# Fitting a helical minibinder to a basic patch on RusA

How can a small protein grip a surface rich in arginine and lysine? Their charged tips need water or polar partners, while their long carbon stems can lie against nonpolar groups. This site on RusA, a crossover junction endodeoxyribonuclease from Alcaligenaceae, mixes such residues with leucines and acids across a loop and a helical surface.

Target sequence: MTVIELPFPPSVNSYWRSPNSGKLAGRTLISEKGRVYRADVLEVAARYRVPMIRGRVAVTIDAFMPDRRRRDLDNMLKALLDGLVHARVIEDDSLIDKLSIERCGMAPKGFVRVFINPIRNQEAS

Starting binder, 64 residues: NFKPKNKKEIVFMFQVLQILEATKDAKSEEDAIEIAKELLKMYKEDGVDLDELIKFAKRMAEEQ

Folding the sequences together gives this model.
């Protein structure tokens, strides 16, 4: 089991950038906020020497909101899971067999607490 | 495997990786260069110091 506390993720709408013209038109690119968040996650993972959990995983997320504004829980998932993949905490989003997220209160600036457990459901093998 | 020294270098690493990913399916070397130039322009508009990014990318390539 791995437990990691991370900065509150940016919304999915601010994580991606979609240029309208030029060679990049029609591409989905990570935004500046997204690149910074990826760096934040990697920095925390390195600081606490978080090992990669290989294979299929269960991911549980306790969300601590930065303020009282209405926020959809699923809007936080894309940035957070992308950050975990690029920090090499999990191998890939497609290996998450169980995913849960819960509002657990508020904190200044917000944060998330992430629990990651290996799953041994290799029935396809 | 390359390890960035601080958060600034981690951000540079992700910027280089986005260029590499965007150019993977380029139709030619000239097409790849044009894609890379457009990404660098976008990064410059975001306030990225391109001289420092390029120095970082060279070091990253040499340490691979």
């Amino acid at each position: 089991m791995t437990v990691i506390e991370l900065p509150f993720p940016p919304s999915v709408n601010s994580y991606w950038r979609s240029p309208n013209s030029g060679k990049l038109a029609g591409r989905t690119l990570i935004s500046e906020k997204g690149r910074v968040y990826r760096a934040d996650v990697l920095e925390v993972a390195a600081r606490y020497r978080v090992p990669m959990i290989r294979g299929r995983v269960a991911v549980t997320i306790d969300a601590f909101m930065p303020d009282r504004r209405r926020r959809d829980l699923d809007n936080m998932l894309k940035a957070l899971l992308d950050g975990l993949v690029h920090a090499r905490v999990i191998e890939d989003d497609s290996l998450i067999d169980k995913l849960s997220i819960e509002r657990c209160g508020m904190a200044p600036k917000g944060f998330v607490r992430v629990f990651i457990n290996p799953i041994r459901n290799q029935e396809a093998s | 495997n390359f390890k960035p020294k601080n958060k600034k270098e981690i951000v540079f690493m992700f910027q280089v990786l986005q260029i590499l990913e965007a150019t993977k399916d380029a139709k030619s070397e000239e097409d790849a260069i044009e894609i890379a130039k457009e990404l660098l322009k976008m990064y410059k508009e975001d306030g990225v110091d391109l001289d420092e990014l390029i120095k970082f990318a060279k070091r990253m390539a040499e340490e691979q």

All structures and binding outcomes here are computed rather than measured. Each variant is compared with its parent, the best design so far, and every change is in the binder. Initially, binder helix 1 lies mainly against a target helix, and helix 2 mainly meets the loop.

## p.Ile35Asn and p.Leu39Phe

Say we make both changes in helix 2. Is the prediction a gain, a loss or no real change in binding?

Result: A large loss.

In the parent, Leu39 rests against target Leu24, and Ile35 grazes the same loop. The variant cannot be placed reliably. Added polarity or bulk may disturb this nonpolar patch.

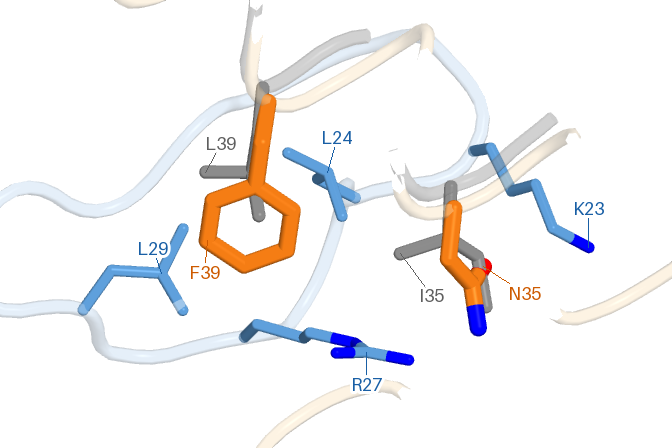
p.Ile35Asn and p.Leu39Phe near target Lys23, Leu24 and Arg27, with old side chains gray, new ones orange and target residues blue. In every panel, a dashed line is a polar contact in that particular model; the text follows the consensus of the predictions, so the two can differ.

## p.Gln18Glu and p.Leu39Val

Is this variant predicted to hold the target more tightly?

Result: Seemingly yes, and it becomes the parent.

On helix 1, Gln18 hydrogen-bonds to the backbone of target Ile30. Glu18 trades that bond for a salt bridge with target Arg35, while the smaller Val39 still reaches target Leu24. Charge pairing plausibly helps, but neither change is tested alone.

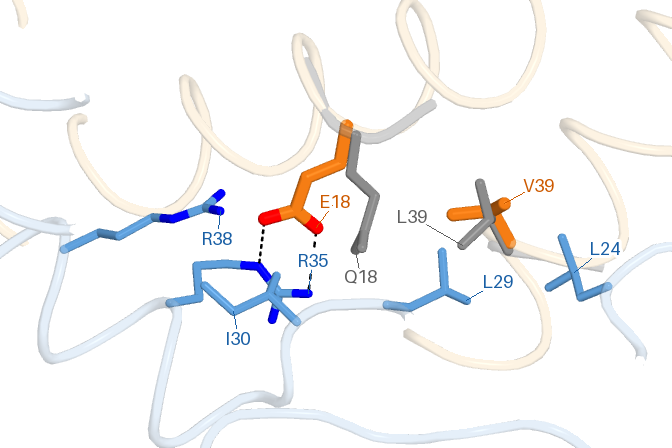
p.Gln18Glu and p.Leu39Val with target Leu24, Ile30 and Arg35.

## p.Ile10Met, p.Gln15Leu and p.Glu18Gln

How would you summarise the predicted effect of these helix 1 changes?

Result: Greatly reduced binding.

Binder Met10 and Leu15 keep their predecessors' neighbours. Gln18 regains its backbone bond but gives up the salt bridge to target Arg35, which also loses contact with binder Val11 and Phe14. A looser fit around that arginine may contribute.

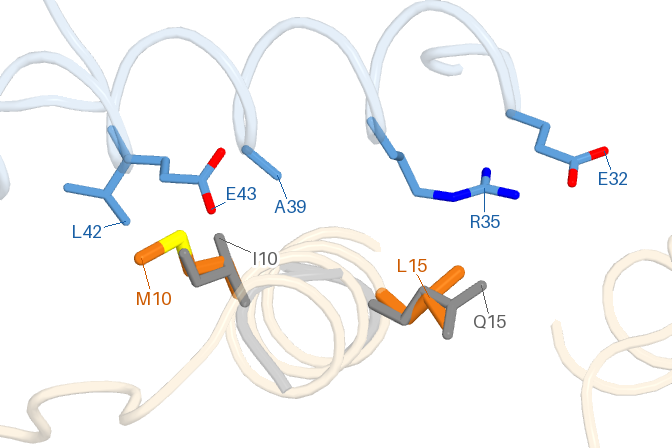
p.Ile10Met and p.Gln15Leu with target Arg35, Ala39 and Leu42.

## p.Gln15Leu and p.Glu18Asp

Is this pair expected to be deleterious to binding?

Result: Yes, severely.

Both parent residues touch target Arg35. Aspartate keeps the charge with less reach, and leucine removes a polar group nearby. Either could matter, but no dependable arrangement emerges to show how.

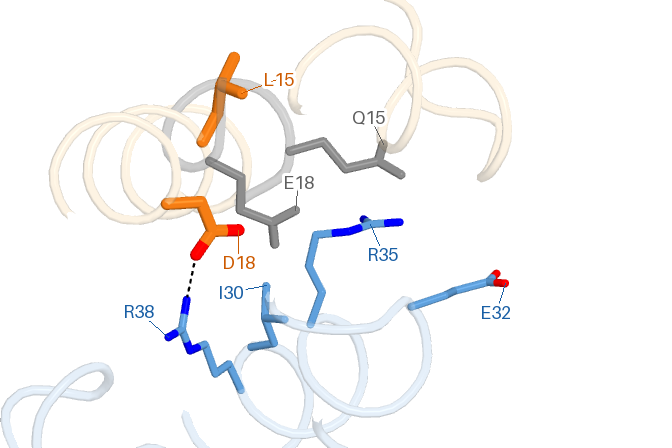
p.Gln15Leu and p.Glu18Asp with target Ile30, Glu32 and Arg35.

## p.Val11Phe and p.Gln15Leu

Suppose helix 1 takes these two changes. Does modelled binding gain, lose or stay level?

Result: It loses heavily.

Both positions still lie against target Arg35, but binder Phe14 no longer does. The new ring may crowd its neighbours, although the leucine's share is unknown.

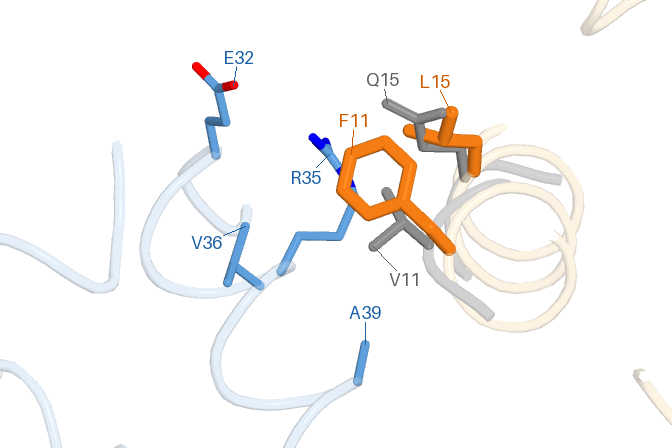
p.Val11Phe and p.Gln15Leu with target Arg35, Val36 and Ala39.

## p.Glu38Lys and p.Met42Glu

Do these helix 2 changes tighten the predicted grip?

Result: Seemingly not; it loosens greatly.

The parent's Glu38 hydrogen-bonds to the backbone of target Lys23, and its Met42 touches target Arg17 and Leu29. Lysine cannot accept that hydrogen bond, and glutamate suits a leucine neighbour poorly. This is inference, since the variant's placement is uncertain.

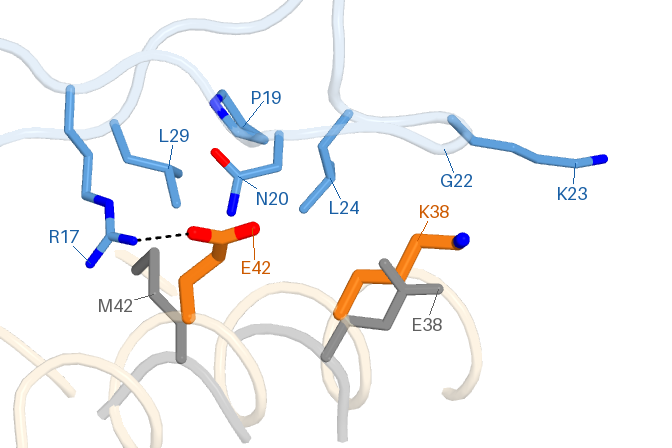
p.Glu38Lys and p.Met42Glu with target Arg17, Lys23, Leu24 and Leu29.

## p.Ala22Ser and p.Tyr43Phe

What is the computed consequence of adding a hydroxyl to helix 1 and removing one from helix 2?

Result: Reduced binding.

Binder Ser22 keeps the backbone hydrogen bond to target Arg27, and Phe43 still meets target Arg35. These contacts do not explain the decline, though binder Glu18 loses packing against target Ile30 and Arg35.

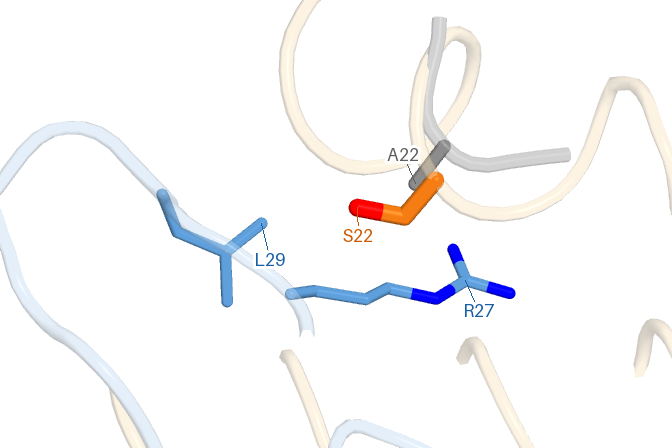
p.Ala22Ser with target Arg27 and Leu29.

## p.Asp31Trp and p.Glu34Ile

Is replacing these helix 2 acids deleterious to predicted binding?

Result: Yes, strongly.

In the parent, Asp31 forms a salt bridge with target Lys23, and Glu34 lies alongside that lysine. The variant finds no convincing fit, perhaps because neither replacement can balance the lysine's charge.

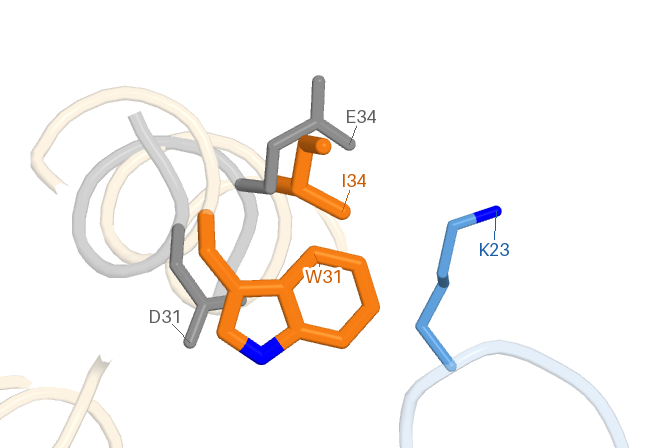
p.Asp31Trp and p.Glu34Ile with target Lys23.

## p.Phe14Leu and p.Asp46Ala

Say we shorten these side chains, one on each helix. Predicted gain, loss or no real change?

Result: A large loss.

Binder Phe14 spans the target helix and reaches target His86; Leu14 keeps the helix contacts but misses the histidine. Ala46 forfeits the aspartate's salt bridge to target Arg17. Either loss could be costly.

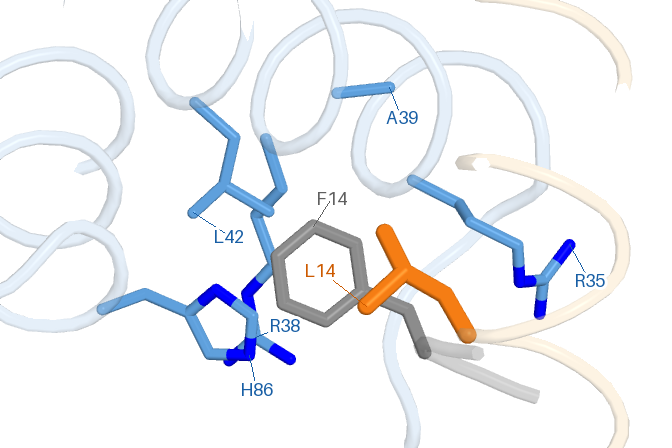
p.Phe14Leu with target Arg38, Leu42 and His86.

## p.Val11Ile and p.Met42Arg

Is this variant expected to hold on more tightly?

Result: Seemingly not; its grip is far looser.

Binder Ile11 adds bulk where valine meets target Arg35. Arg42 puts positive charge where methionine touches target Arg17 and Leu29. Repulsion is plausible, but there is no trustworthy complex to inspect.

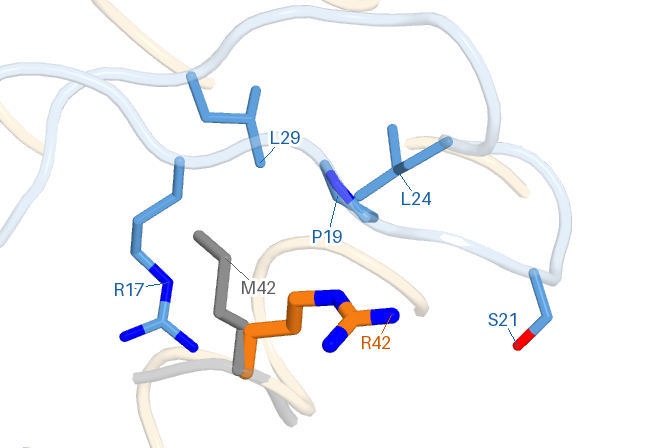
p.Met42Arg with target Arg17, Pro19 and Leu29.

## p.Glu18Gln, p.Leu20Phe and p.Glu45Lys

In brief, what do these three changes do to modelled binding?

Result: They reduce it.

Binder Gln18 again exchanges the salt bridge with target Arg35 for a bond to the target backbone. Binder positions 20 and 45 make no lasting target contact before or after, although Lys45 makes the binder less negative, which may suit this basic site less well.

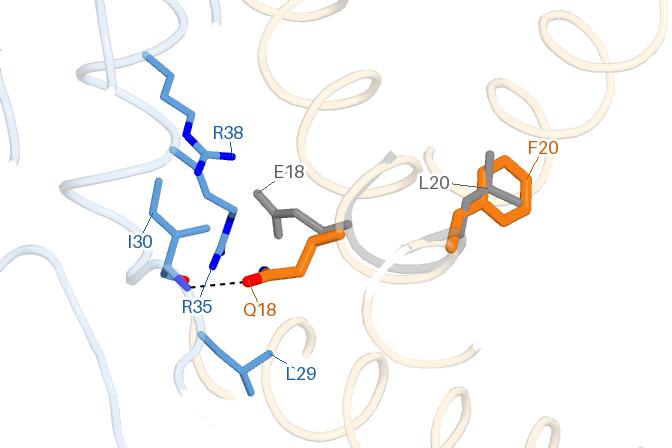
p.Glu18Gln and p.Leu20Phe with target Leu29, Ile30 and Arg35.

## p.Glu34Ala, p.Glu38Leu and p.Met42Phe

Is this more hydrophobic helix 2 predicted to harm binding?

Result: Yes, badly.

Two acids beside target Lys23 disappear, including the one bonded to its backbone, and a rigid ring replaces flexible methionine. No clear binding mode emerges, which suggests that nonpolar surface alone may not satisfy the loop.

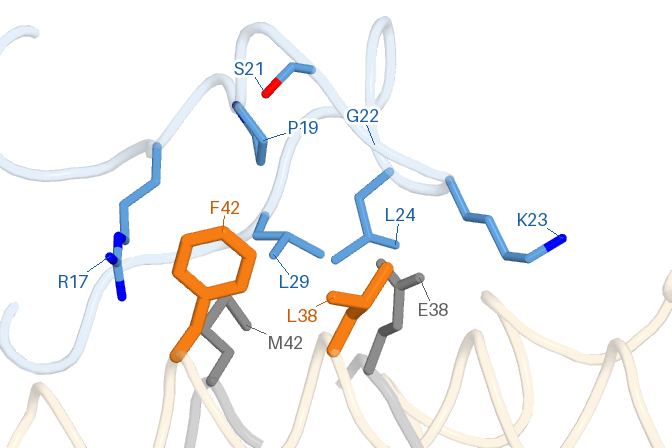
p.Glu38Leu and p.Met42Phe with target Arg17, Lys23 and Leu24.

## p.Ile10Met, p.Gln15Leu and p.Tyr43Ala

Suppose we introduce all three. Does computed binding gain, lose or stay level?

Result: It gains, and this variant becomes the parent.

Binder Met10 keeps target Ala39 and Leu42 but leaves Glu43. Leu15 stays against target Arg35, which Ala43, unlike tyrosine, only brushes. Binder Glu18 now combines its salt bridge with a bond to the backbone of target Ile30.

Every earlier Leu15 variant retains Tyr43 and fares poorly, so removing that ring may give the leucine and target Arg35 room to settle. No variant isolates this effect.

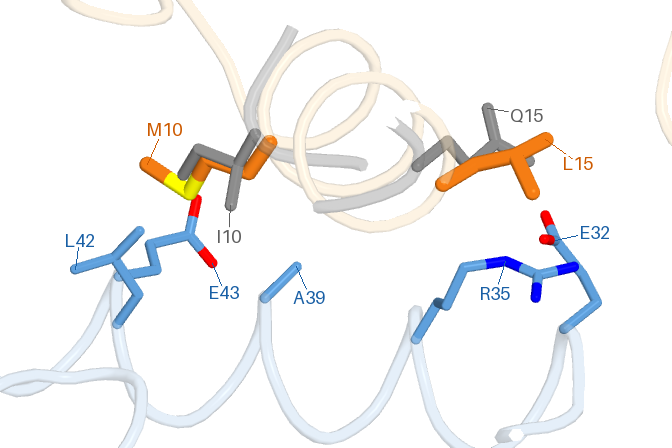
p.Ile10Met and p.Gln15Leu with target Arg35, Ala39 and Leu42.

## p.Glu18Tyr and p.Glu34Leu

Does this pair give a tighter modelled hold?

Result: Seemingly not; it loosens sharply.

Binder Tyr18 touches target Leu29 but loses both of glutamate's polar links, to target Ile30 and Arg35. Leu34 still lies against target Lys23, making the tyrosine the likelier cause.

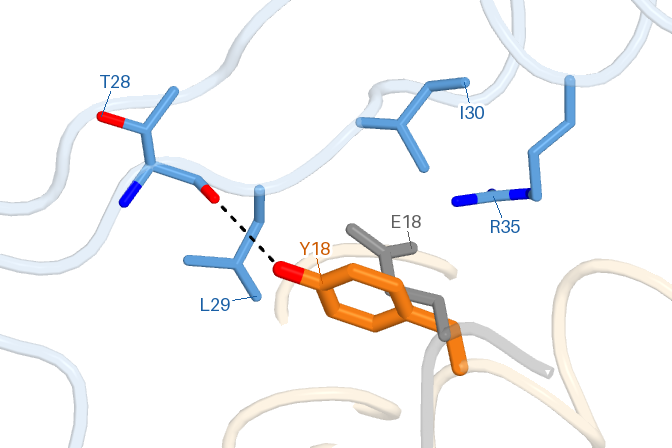
p.Glu18Tyr with target Leu29, Ile30 and Arg35.

## p.Glu18Tyr and p.Ile35Val

How would you sum up the prediction for this pairing?

Result: Greatly reduced binding.

Binder Tyr18 sheds the same polar links, Val35 preserves contact with target Lys23, and Phe14 slips away from target His86. Two setbacks with different companion changes strengthen the case against tyrosine here.

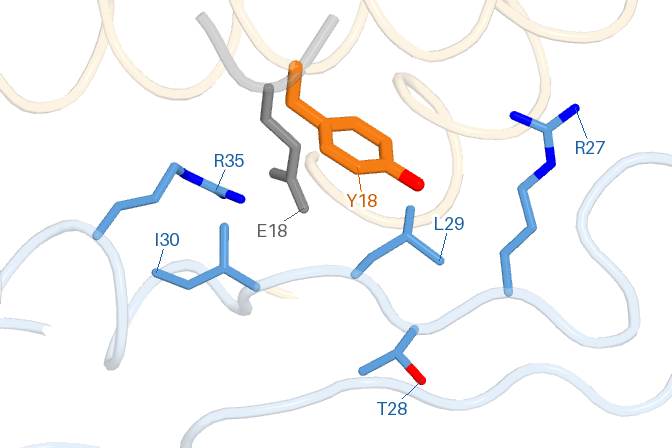
p.Glu18Tyr with target Arg27, Leu29, Ile30 and Arg35.

## p.Met10Lys, p.Phe14Arg and p.Asp31Arg

Are three basic replacements deleterious to expected binding?

Result: Yes, severely.

The parent's Met10 and Phe14 cover nonpolar surface around target Ala39, and its Asp31 pairs with target Lys23. The variant has no reliable docked position. Its charges probably spoil that packing and repel the target's basic residues.

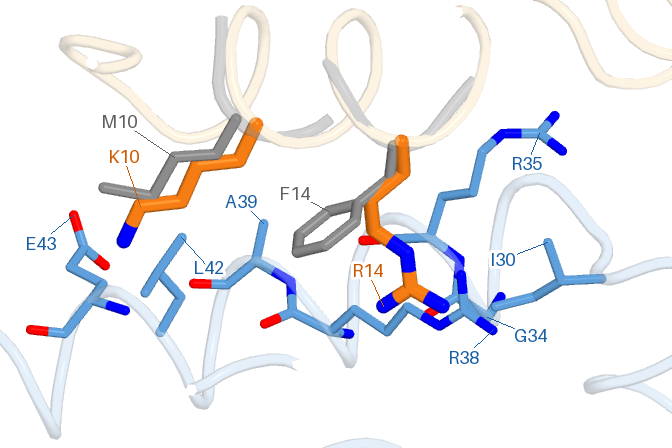
p.Met10Lys and p.Phe14Arg, laid onto the parent's pose, with target Arg35, Arg38, Ala39 and Leu42.

## p.Glu18Gln and p.Met42Leu

Say we build in these two changes. Predicted gain, loss or no real change?

Result: A gain, and both changes are kept.

Binder Gln18 retains the bond to the backbone of target Ile30 and replaces the salt bridge to target Arg35 with a hydrogen bond. In earlier designs Gln18 lacks this second link, so its surroundings seem to matter. Leu42 only skims target Pro19 and Leu24, whereas methionine lies against target Arg17 and Pro19. The contacts alone do not explain the gain.

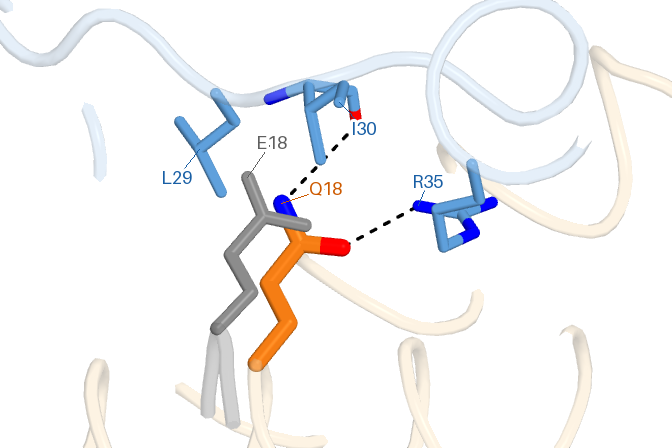
p.Glu18Gln with target Leu29, Ile30 and Arg35.

## What this target wants from a binder

The best design overall: NFKPKNKKEMVFMFLVLQILEATKDAKSEEDAIEIAKEVLKLAKEDGVDLDELIKFAKRMAEEQ

It carries p.Ile10Met, p.Gln15Leu, p.Leu39Val, p.Met42Leu and p.Tyr43Ala, with position 18 back at glutamine. Its interface is modelled with confidence, and its predicted binding is far better than the starting design's.

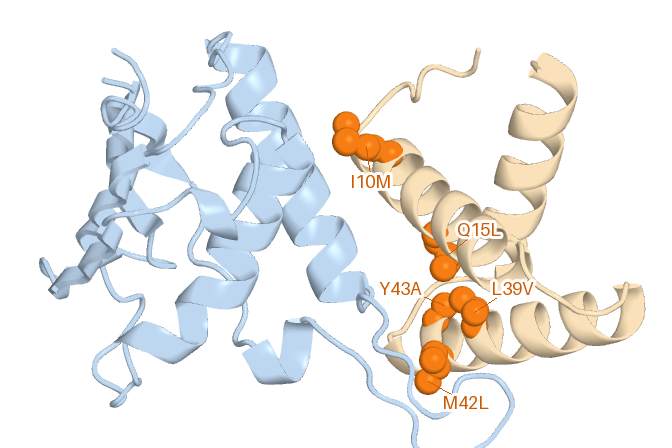
The final complex, with the target pale blue, the binder pale orange and side chains that differ from the start as orange spheres.

On binder helix 1, the predictions favor nonpolar side chains at 10, 11, 14 and 15, covering the target helix from Arg35 to Leu42, with binder Phe14 also reaching target His86. Binder position 18 suits glutamate or glutamine, ideally engaging both target Arg35 and the backbone of target Ile30.

On helix 2, they favor acids at 31, 34 and 38 around target Lys23 and its backbone, and at 46 opposite target Arg17. Moderate nonpolar side chains suit binder positions 35, 39 and 42, and a small residue at 43 appears to suit Leu15.

They disfavor tyrosine at binder position 18, charge at 42, basic residues at 10 and 14, and removal of the loop-facing acids. Because every variant combines changes, these preferences are best read as belonging to combinations of residues.